Scientist: The target is the medium/long-chain acyl-CoA thioesterase YigI from Actinomycetes.

Target sequence: MFTIEEGRAVLQAQPFSRLLGTELTEVDADERAVTLQLDLRDELRQQHGFLHGGVIAYLADNALTFAGGLVLGPSVLTGSVNLDYLRPVSAGPVRARATVVEVAGRTAICAVQVSSADDVCAVAQGRVRLVG

Starting binder: SMTKVEVLEELIRMFREGASREEVARRLEEIVEENPGVSILRFAFWQLSLTGDVEQLLEIMRSLPDIDEETLEALREFAEAARRR

The two are predicted to dock like this:
Amino acid sequence: MFTIEEGRAVLQAQPFSRLLGTELTEVDADERAVTLQLDLRDELRQQHGFLHGGVIAYLADNALTFAGGLVLGPSVLTGSVNLDYLRPVSAGPVRARATVVEVAGRTAICAVQVSSADDVCAVAQGRVRLVG
Amino acid sequence: SMTKVEVLEELIRMFREGASREEVARRLEEIVEENPGVSILRFAFWQLSLTGDVEQLLEIMRSLPDIDEETLEALREFAEAARRR
Repeated sequence: MFTIEEGRAVLQAQPFSRLLGTELTEVDADERAVTLQLDLRDELRQQHGFLHGGVIAYLADNALTFAGGLVLGPSVLTGSVNLDYLRPVSAGPVRARATVVEVAGRTAICAVQVSSADDVCAVAQGRVRLVG
Repeated sequence: SMTKVEVLEELIRMFREGASREEVARRLEEIVEENPGVSILRFAFWQLSLTGDVEQLLEIMRSLPDIDEETLEALREFAEAARRR
């Protein structure tokens, strides 16, 4: 189980997260949940002006991994992500809240809701695996 | 409560006296339970163990709030002591 300060340090160790400006805003040990957040900038928009679906996918993926890390420890990798896009995102901040659904040995199944202005814009489920 | 430098000095001594990485990790966990304000040192040890890259660790740590130059110097010494293990 890690603290919010430790999780923020993990984000700083991720070059892609630094590029995107991702922040860790919540670690909830009791709910086994984490929240990642980022702001929209022009560089993150697709040709219609909405947040690029790849950024949403990144945010969901990373949130799943942090949630799995809460219960498995820090040496984890995403094993799978299934993501459904529900509606476009035109404004930030965008938040991904991931929770642990179940743990089986070296695997955690996690679920994510991605939201903007309290509207869920994507949902995901994935597997996080302990490596090493 | 212990400062980050005081904690690092204890862990450096443990390595210099022959403690294993596992023994140091266990002691660090005990210290963090009693001194939550130094929990970032668990990240530091884990990151160092993962990559072995002292300069990368120091760059990351320098970017964090509340990490002063004295702590960065102690972290470098800690990384050097850990490298023997």

All structures and binding effects here come from computation rather than measurement.

Binder S39, in helix 3, hydrogen-bonds to target T3. Does S39Q compromise predicted binding relative to the starting design?

Colleague: Yes, severely. The variant has no reliable docked position, perhaps because glutamine is too long for the space beside T3. The starting design remains our reference.

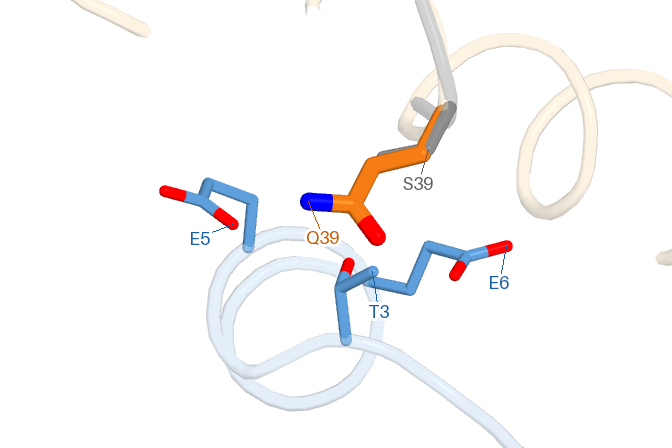
S39Q overlaid on the earlier design's pose, with the old side chain gray, the new one orange, and target T3, E5 and E6 blue. Only one of the repeated predictions is pictured each time, with dashes for its possible hydrogen bonds; the discussion ignores those that don't recur across predictions.

Scientist: Binder L64 sits in a loop against target A9 and Q12. Is L64M predicted to be deleterious?

Colleague: No, it is advantageous, and the variant becomes the reference. M64 keeps A9 and trades Q12 for target R8. Its flexible, unbranched chain may fit better along the hydrocarbon part of that arginine.

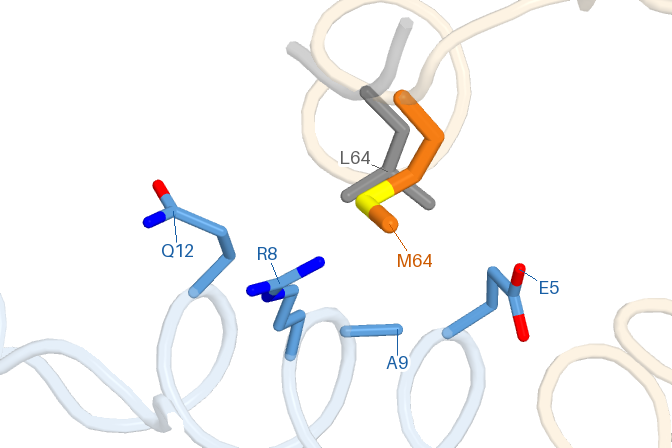
L64M with target E5, R8, A9 and Q12.

Scientist: In helix 3, binder I40 rests against target E6. After I40L, does modelled binding go down?

Colleague: No, it goes up, so L40 joins M64 in the reference. Leucine lies against target E5, while binder S39 gains contact with E6. Moving the branch away from the backbone probably improves the fit while keeping the position hydrophobic.

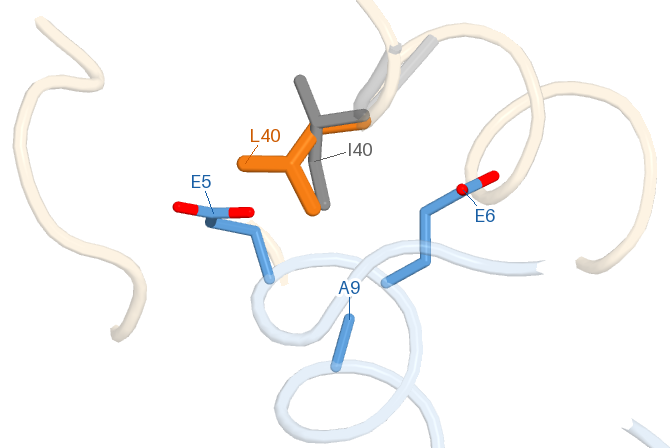
I40L with target E5, E6 and A9.

Scientist: Binder W46, also in helix 3, touches target P74 and hydrogen-bonds to S75. Would you call the prediction for W46I better, worse or a tie?

Colleague: Worse, so tryptophan stays. Isoleucine still reaches P74 but loses the bond to S75. Tryptophan probably suits this target loop because it offers both a broad ring and a hydrogen-bond donor.

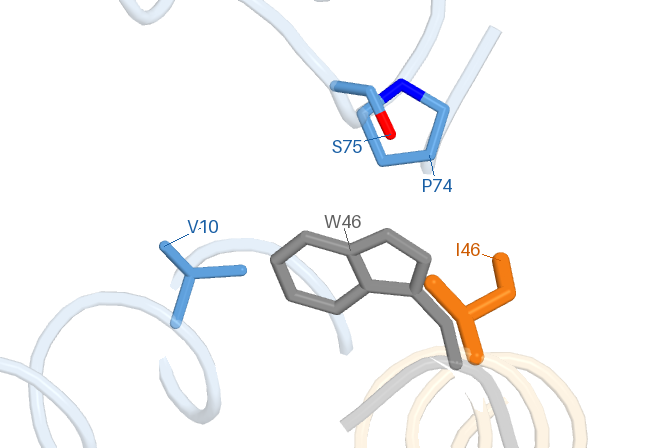
W46I with target V10, P74 and S75.

Scientist: Binder S39 now touches target E6 as well as bonding to T3. Does S39A compromise predicted binding?

Colleague: No, it roughly matches the reference, which keeps serine. Alanine retains the E6 contact without the hydrogen bond, suggesting that smallness matters more here than the hydroxyl.

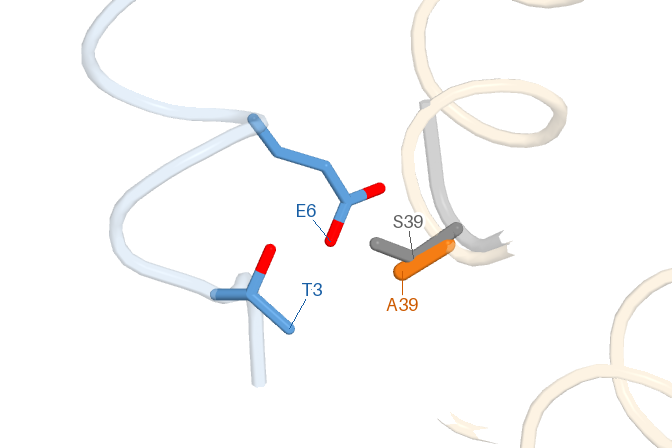
S39A with target T3 and E6.

Scientist: Binder V54, in helix 4, has no lasting contact with the target. Is V54I deleterious in the model?

Colleague: No, it is about neutral, and valine stays. Isoleucine doesn't engage the target either, and the binder seems to accommodate the extra carbon.

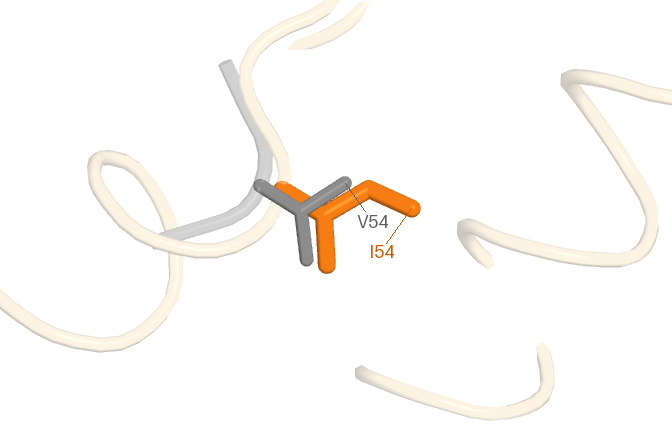
V54I, with no target residue near enough to draw.

Scientist: Take binder S39 again, with its bond to target T3 and contact with E6. Does expected binding fall with S39T?

Colleague: Yes, sharply. Threonine only grazes T3 and E6. It has a hydroxyl too, but its added methyl branch probably crowds a site that accepts serine or alanine.

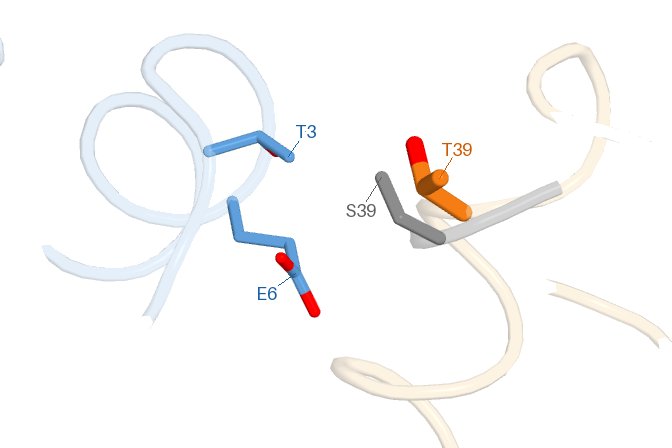
S39T with target T3 and E6.

Scientist: Binder V32, in helix 2, makes no consistent target contact. How is V32A predicted to fare: better, worse or level?

Colleague: Far worse. Alanine also stays clear of the target, though binder S39 loses its contact with target E6. The contacts hardly explain so large a drop; the smaller side chain may loosen the binder's own packing.

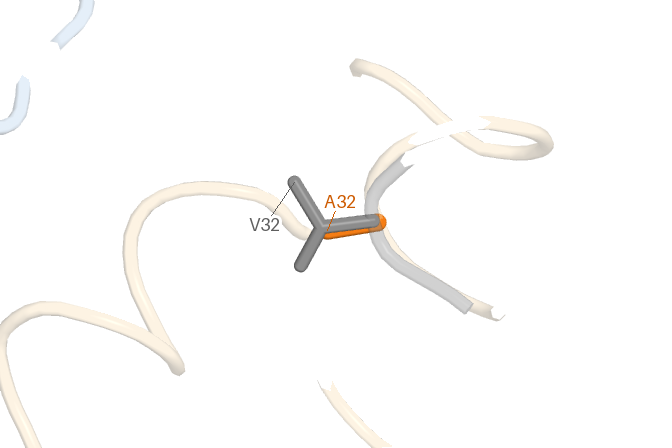
V32A, with no target residue within drawing range.

Scientist: From helix 3, binder F43 lies across target E6, A9 and V10. Does F43H compromise modelled binding?

Colleague: Yes, badly, and no dependable complex emerges. Histidine is smaller and more polar, so it is probably a poor cover for the nonpolar patch around A9 and V10.

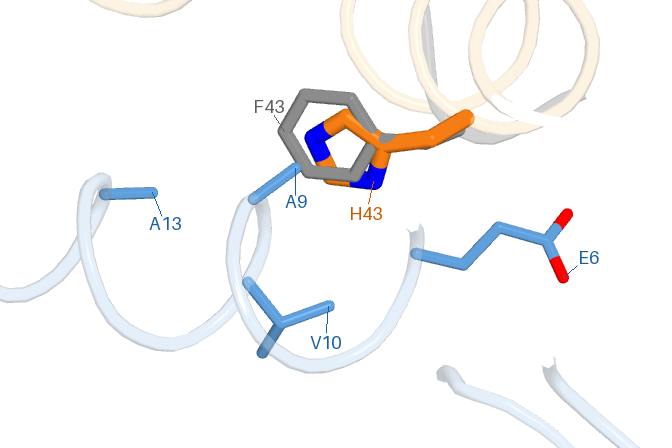
F43H with target E6, A9, V10 and A13.

Scientist: Binder L40 leans on target E5. Is L40H expected to be deleterious?

Colleague: Yes, strongly. The binder's placement becomes uncertain. Leucine likely meets the hydrocarbon stem of the glutamate, and a rigid, polar ring may not fit there.

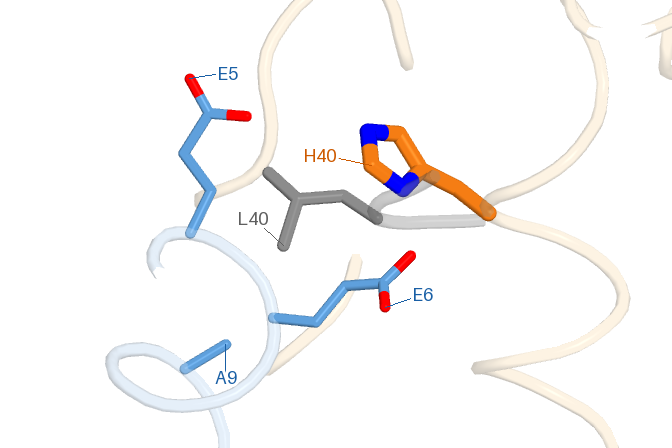
L40H with target E5, E6 and A9.

Scientist: Binder I60, in helix 4, contacts target A9, Q12 and A13. Does predicted binding go down after I60Y?

Colleague: Yes, a long way, with no trustworthy binding position left. The target's alanines let a compact side chain come close to its helix, and tyrosine is probably too bulky for that gap.

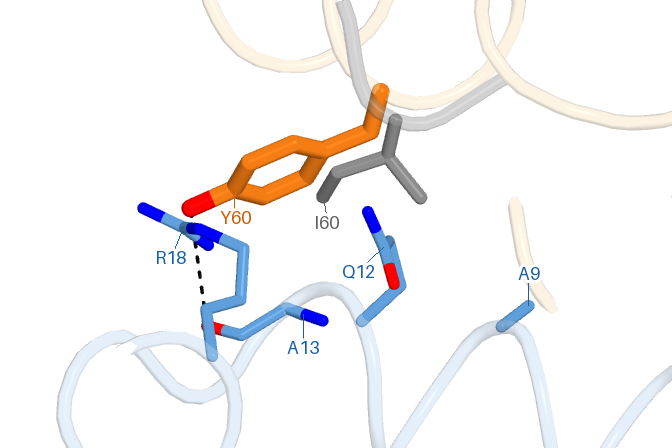
I60Y with target A9, Q12, A13 and R18.

Scientist: Binder S39 bonds to target T3 and touches E6. Is the prediction for S39N better, worse or tied?

Colleague: Much worse, and the model cannot settle on a complex. Asparagine can hydrogen-bond, but like glutamine and threonine it is larger than serine, which again suggests limited room.

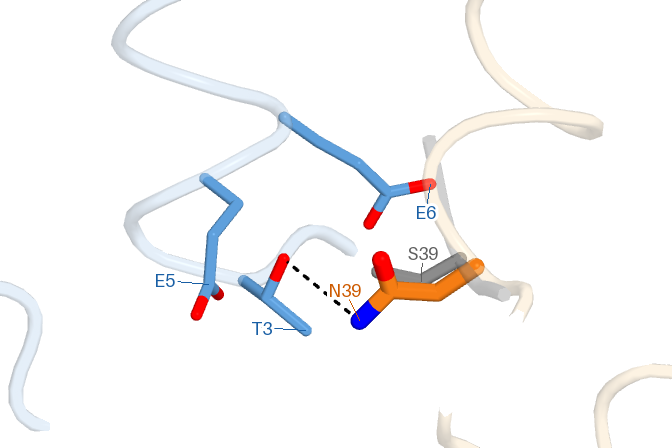
S39N with target T3, E5 and E6.

Scientist: Back to binder L40, resting against target E5. Does L40E compromise computed binding?

Colleague: Yes, heavily. There is no convincing docked arrangement. The replacement gives up a hydrophobic side chain, and its negative charge may also be repelled by target E5 and E6.

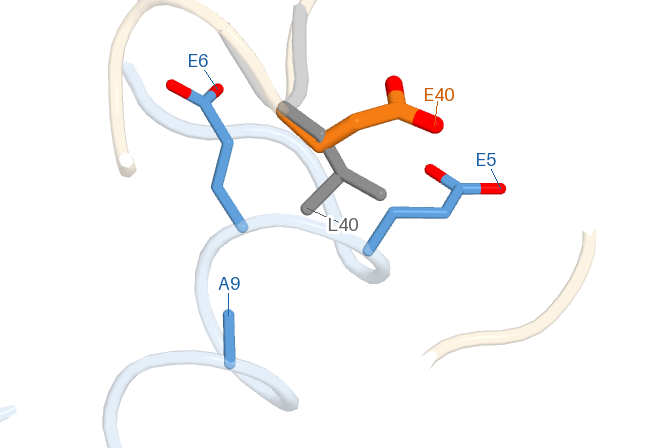
L40E overlaid on the earlier design's pose, with target E5, E6 and A9.

Scientist: In helix 3, binder R42 lies against target E6, forms a salt bridge with it, and hydrogen-bonds to the backbone of target M1. Is R42L predicted to be deleterious?

Colleague: Yes, very, and the docking becomes unreliable. Leucine can make neither the salt bridge nor the hydrogen bond, which likely help anchor the start of the target chain.

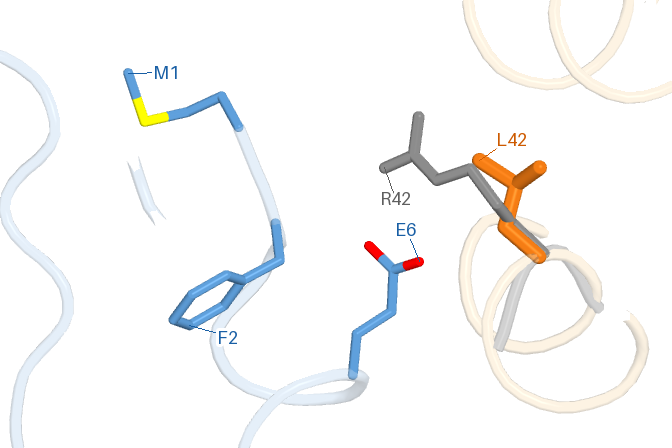
R42L overlaid on the earlier design's pose, with target M1, F2 and E6.

Scientist: Binder S63, in helix 4, just brushes target Q12. Does modelled binding drop with S63Q?

Colleague: No, it stays about level, so the reference is unchanged. Glutamine makes fuller contact with Q12, and binder M64 now reaches Q12 too. These contacts may be too peripheral to add much.

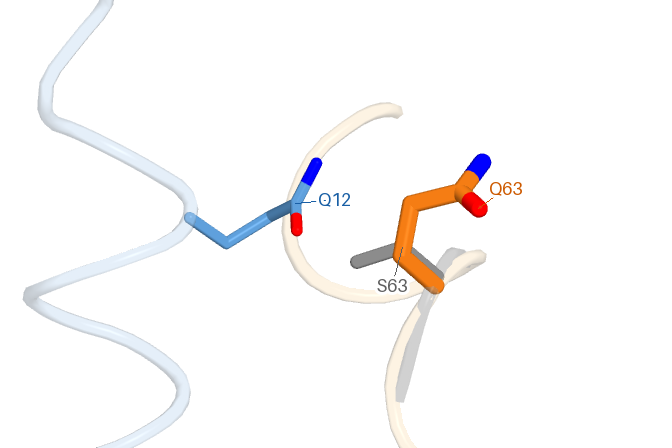
S63Q with target Q12.

Scientist: Again binder L40, which contacts target E5. Is L40Q predicted to be better, worse or a tie?

Colleague: Far worse, with no well-defined complex. Glutamine is uncharged, so repulsion alone is unlikely to explain the losses at this position. Histidine, glutamate and glutamine together point to a need for hydrophobic packing.

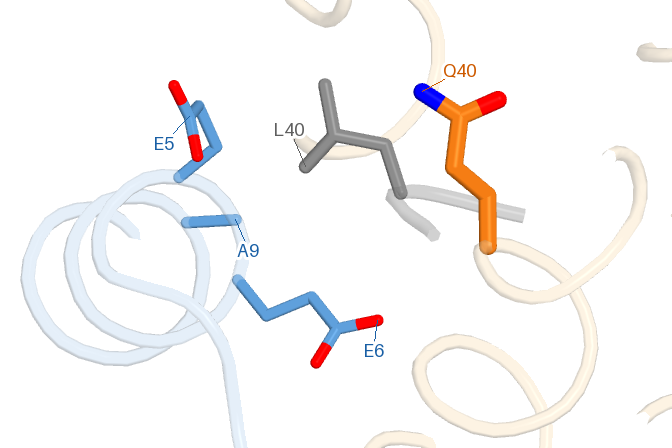
L40Q with target E5, E6 and A9.

Scientist: Binder Q47, in helix 3, makes only glancing contact with target A13. Does Q47M compromise expected binding?

Colleague: Yes, greatly. The binder can no longer be placed with confidence. Such a faint contact doesn't account for that, though the amide may have some role in the binder's own structure.

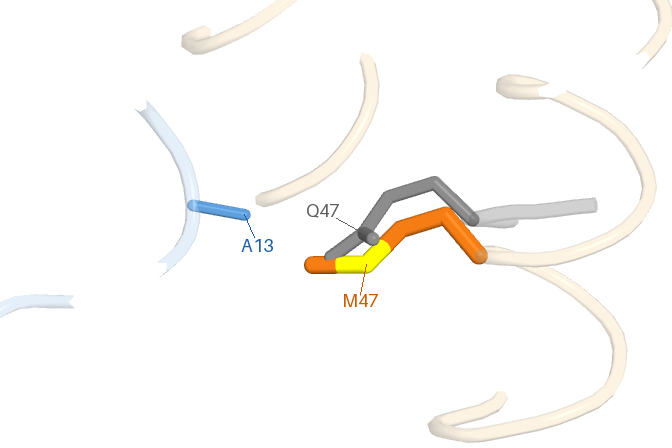
Q47M with target A13.

Scientist: Which design is best overall?

Colleague: The one carrying I40L+L64M. It is predicted to bind far better than the starting design, with a confidently modelled interface.

Final binder: SMTKVEVLEELIRMFREGASREEVARRLEEIVEENPGVSLLRFAFWQLSLTGDVEQLLEIMRSMPDIDEETLEALREFAEAARRR

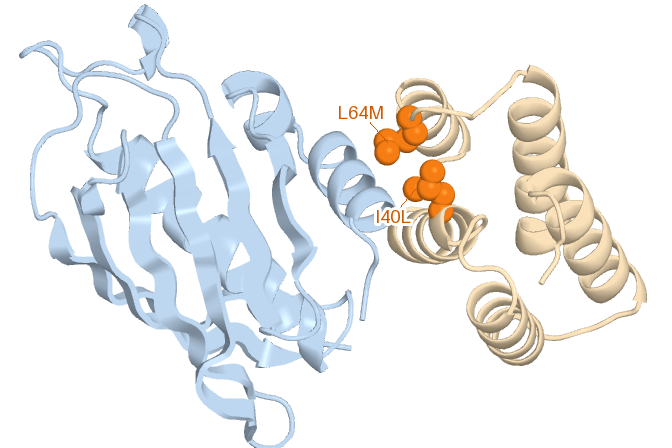
The whole final complex, with the target pale blue, the binder pale orange, and the side chains changed by I40L+L64M as orange spheres.

Scientist: So what does this target want from a binder?

Colleague: The predictions favor hydrophobic side chains along the target helix running from E5 to A13. On the binder, that means leucine at 40 against target E5, phenylalanine at 43 over E6, A9 and V10, a compact isoleucine at 60 against A9, Q12 and A13, and methionine at 64 beside R8 and A9. They also favor arginine at 42 to engage target E6 and the M1 backbone, and tryptophan at 46 for target P74 and S75. Binder position 39 does best with a very small residue, serine or alanine.

They argue against anything larger at 39, polar residues at 40, histidine at 43, tyrosine at 60, and aliphatic replacements for R42 or W46. V54I and S63Q make little predicted difference, but binder V32 and Q47 are best kept despite having little or no contact with the target.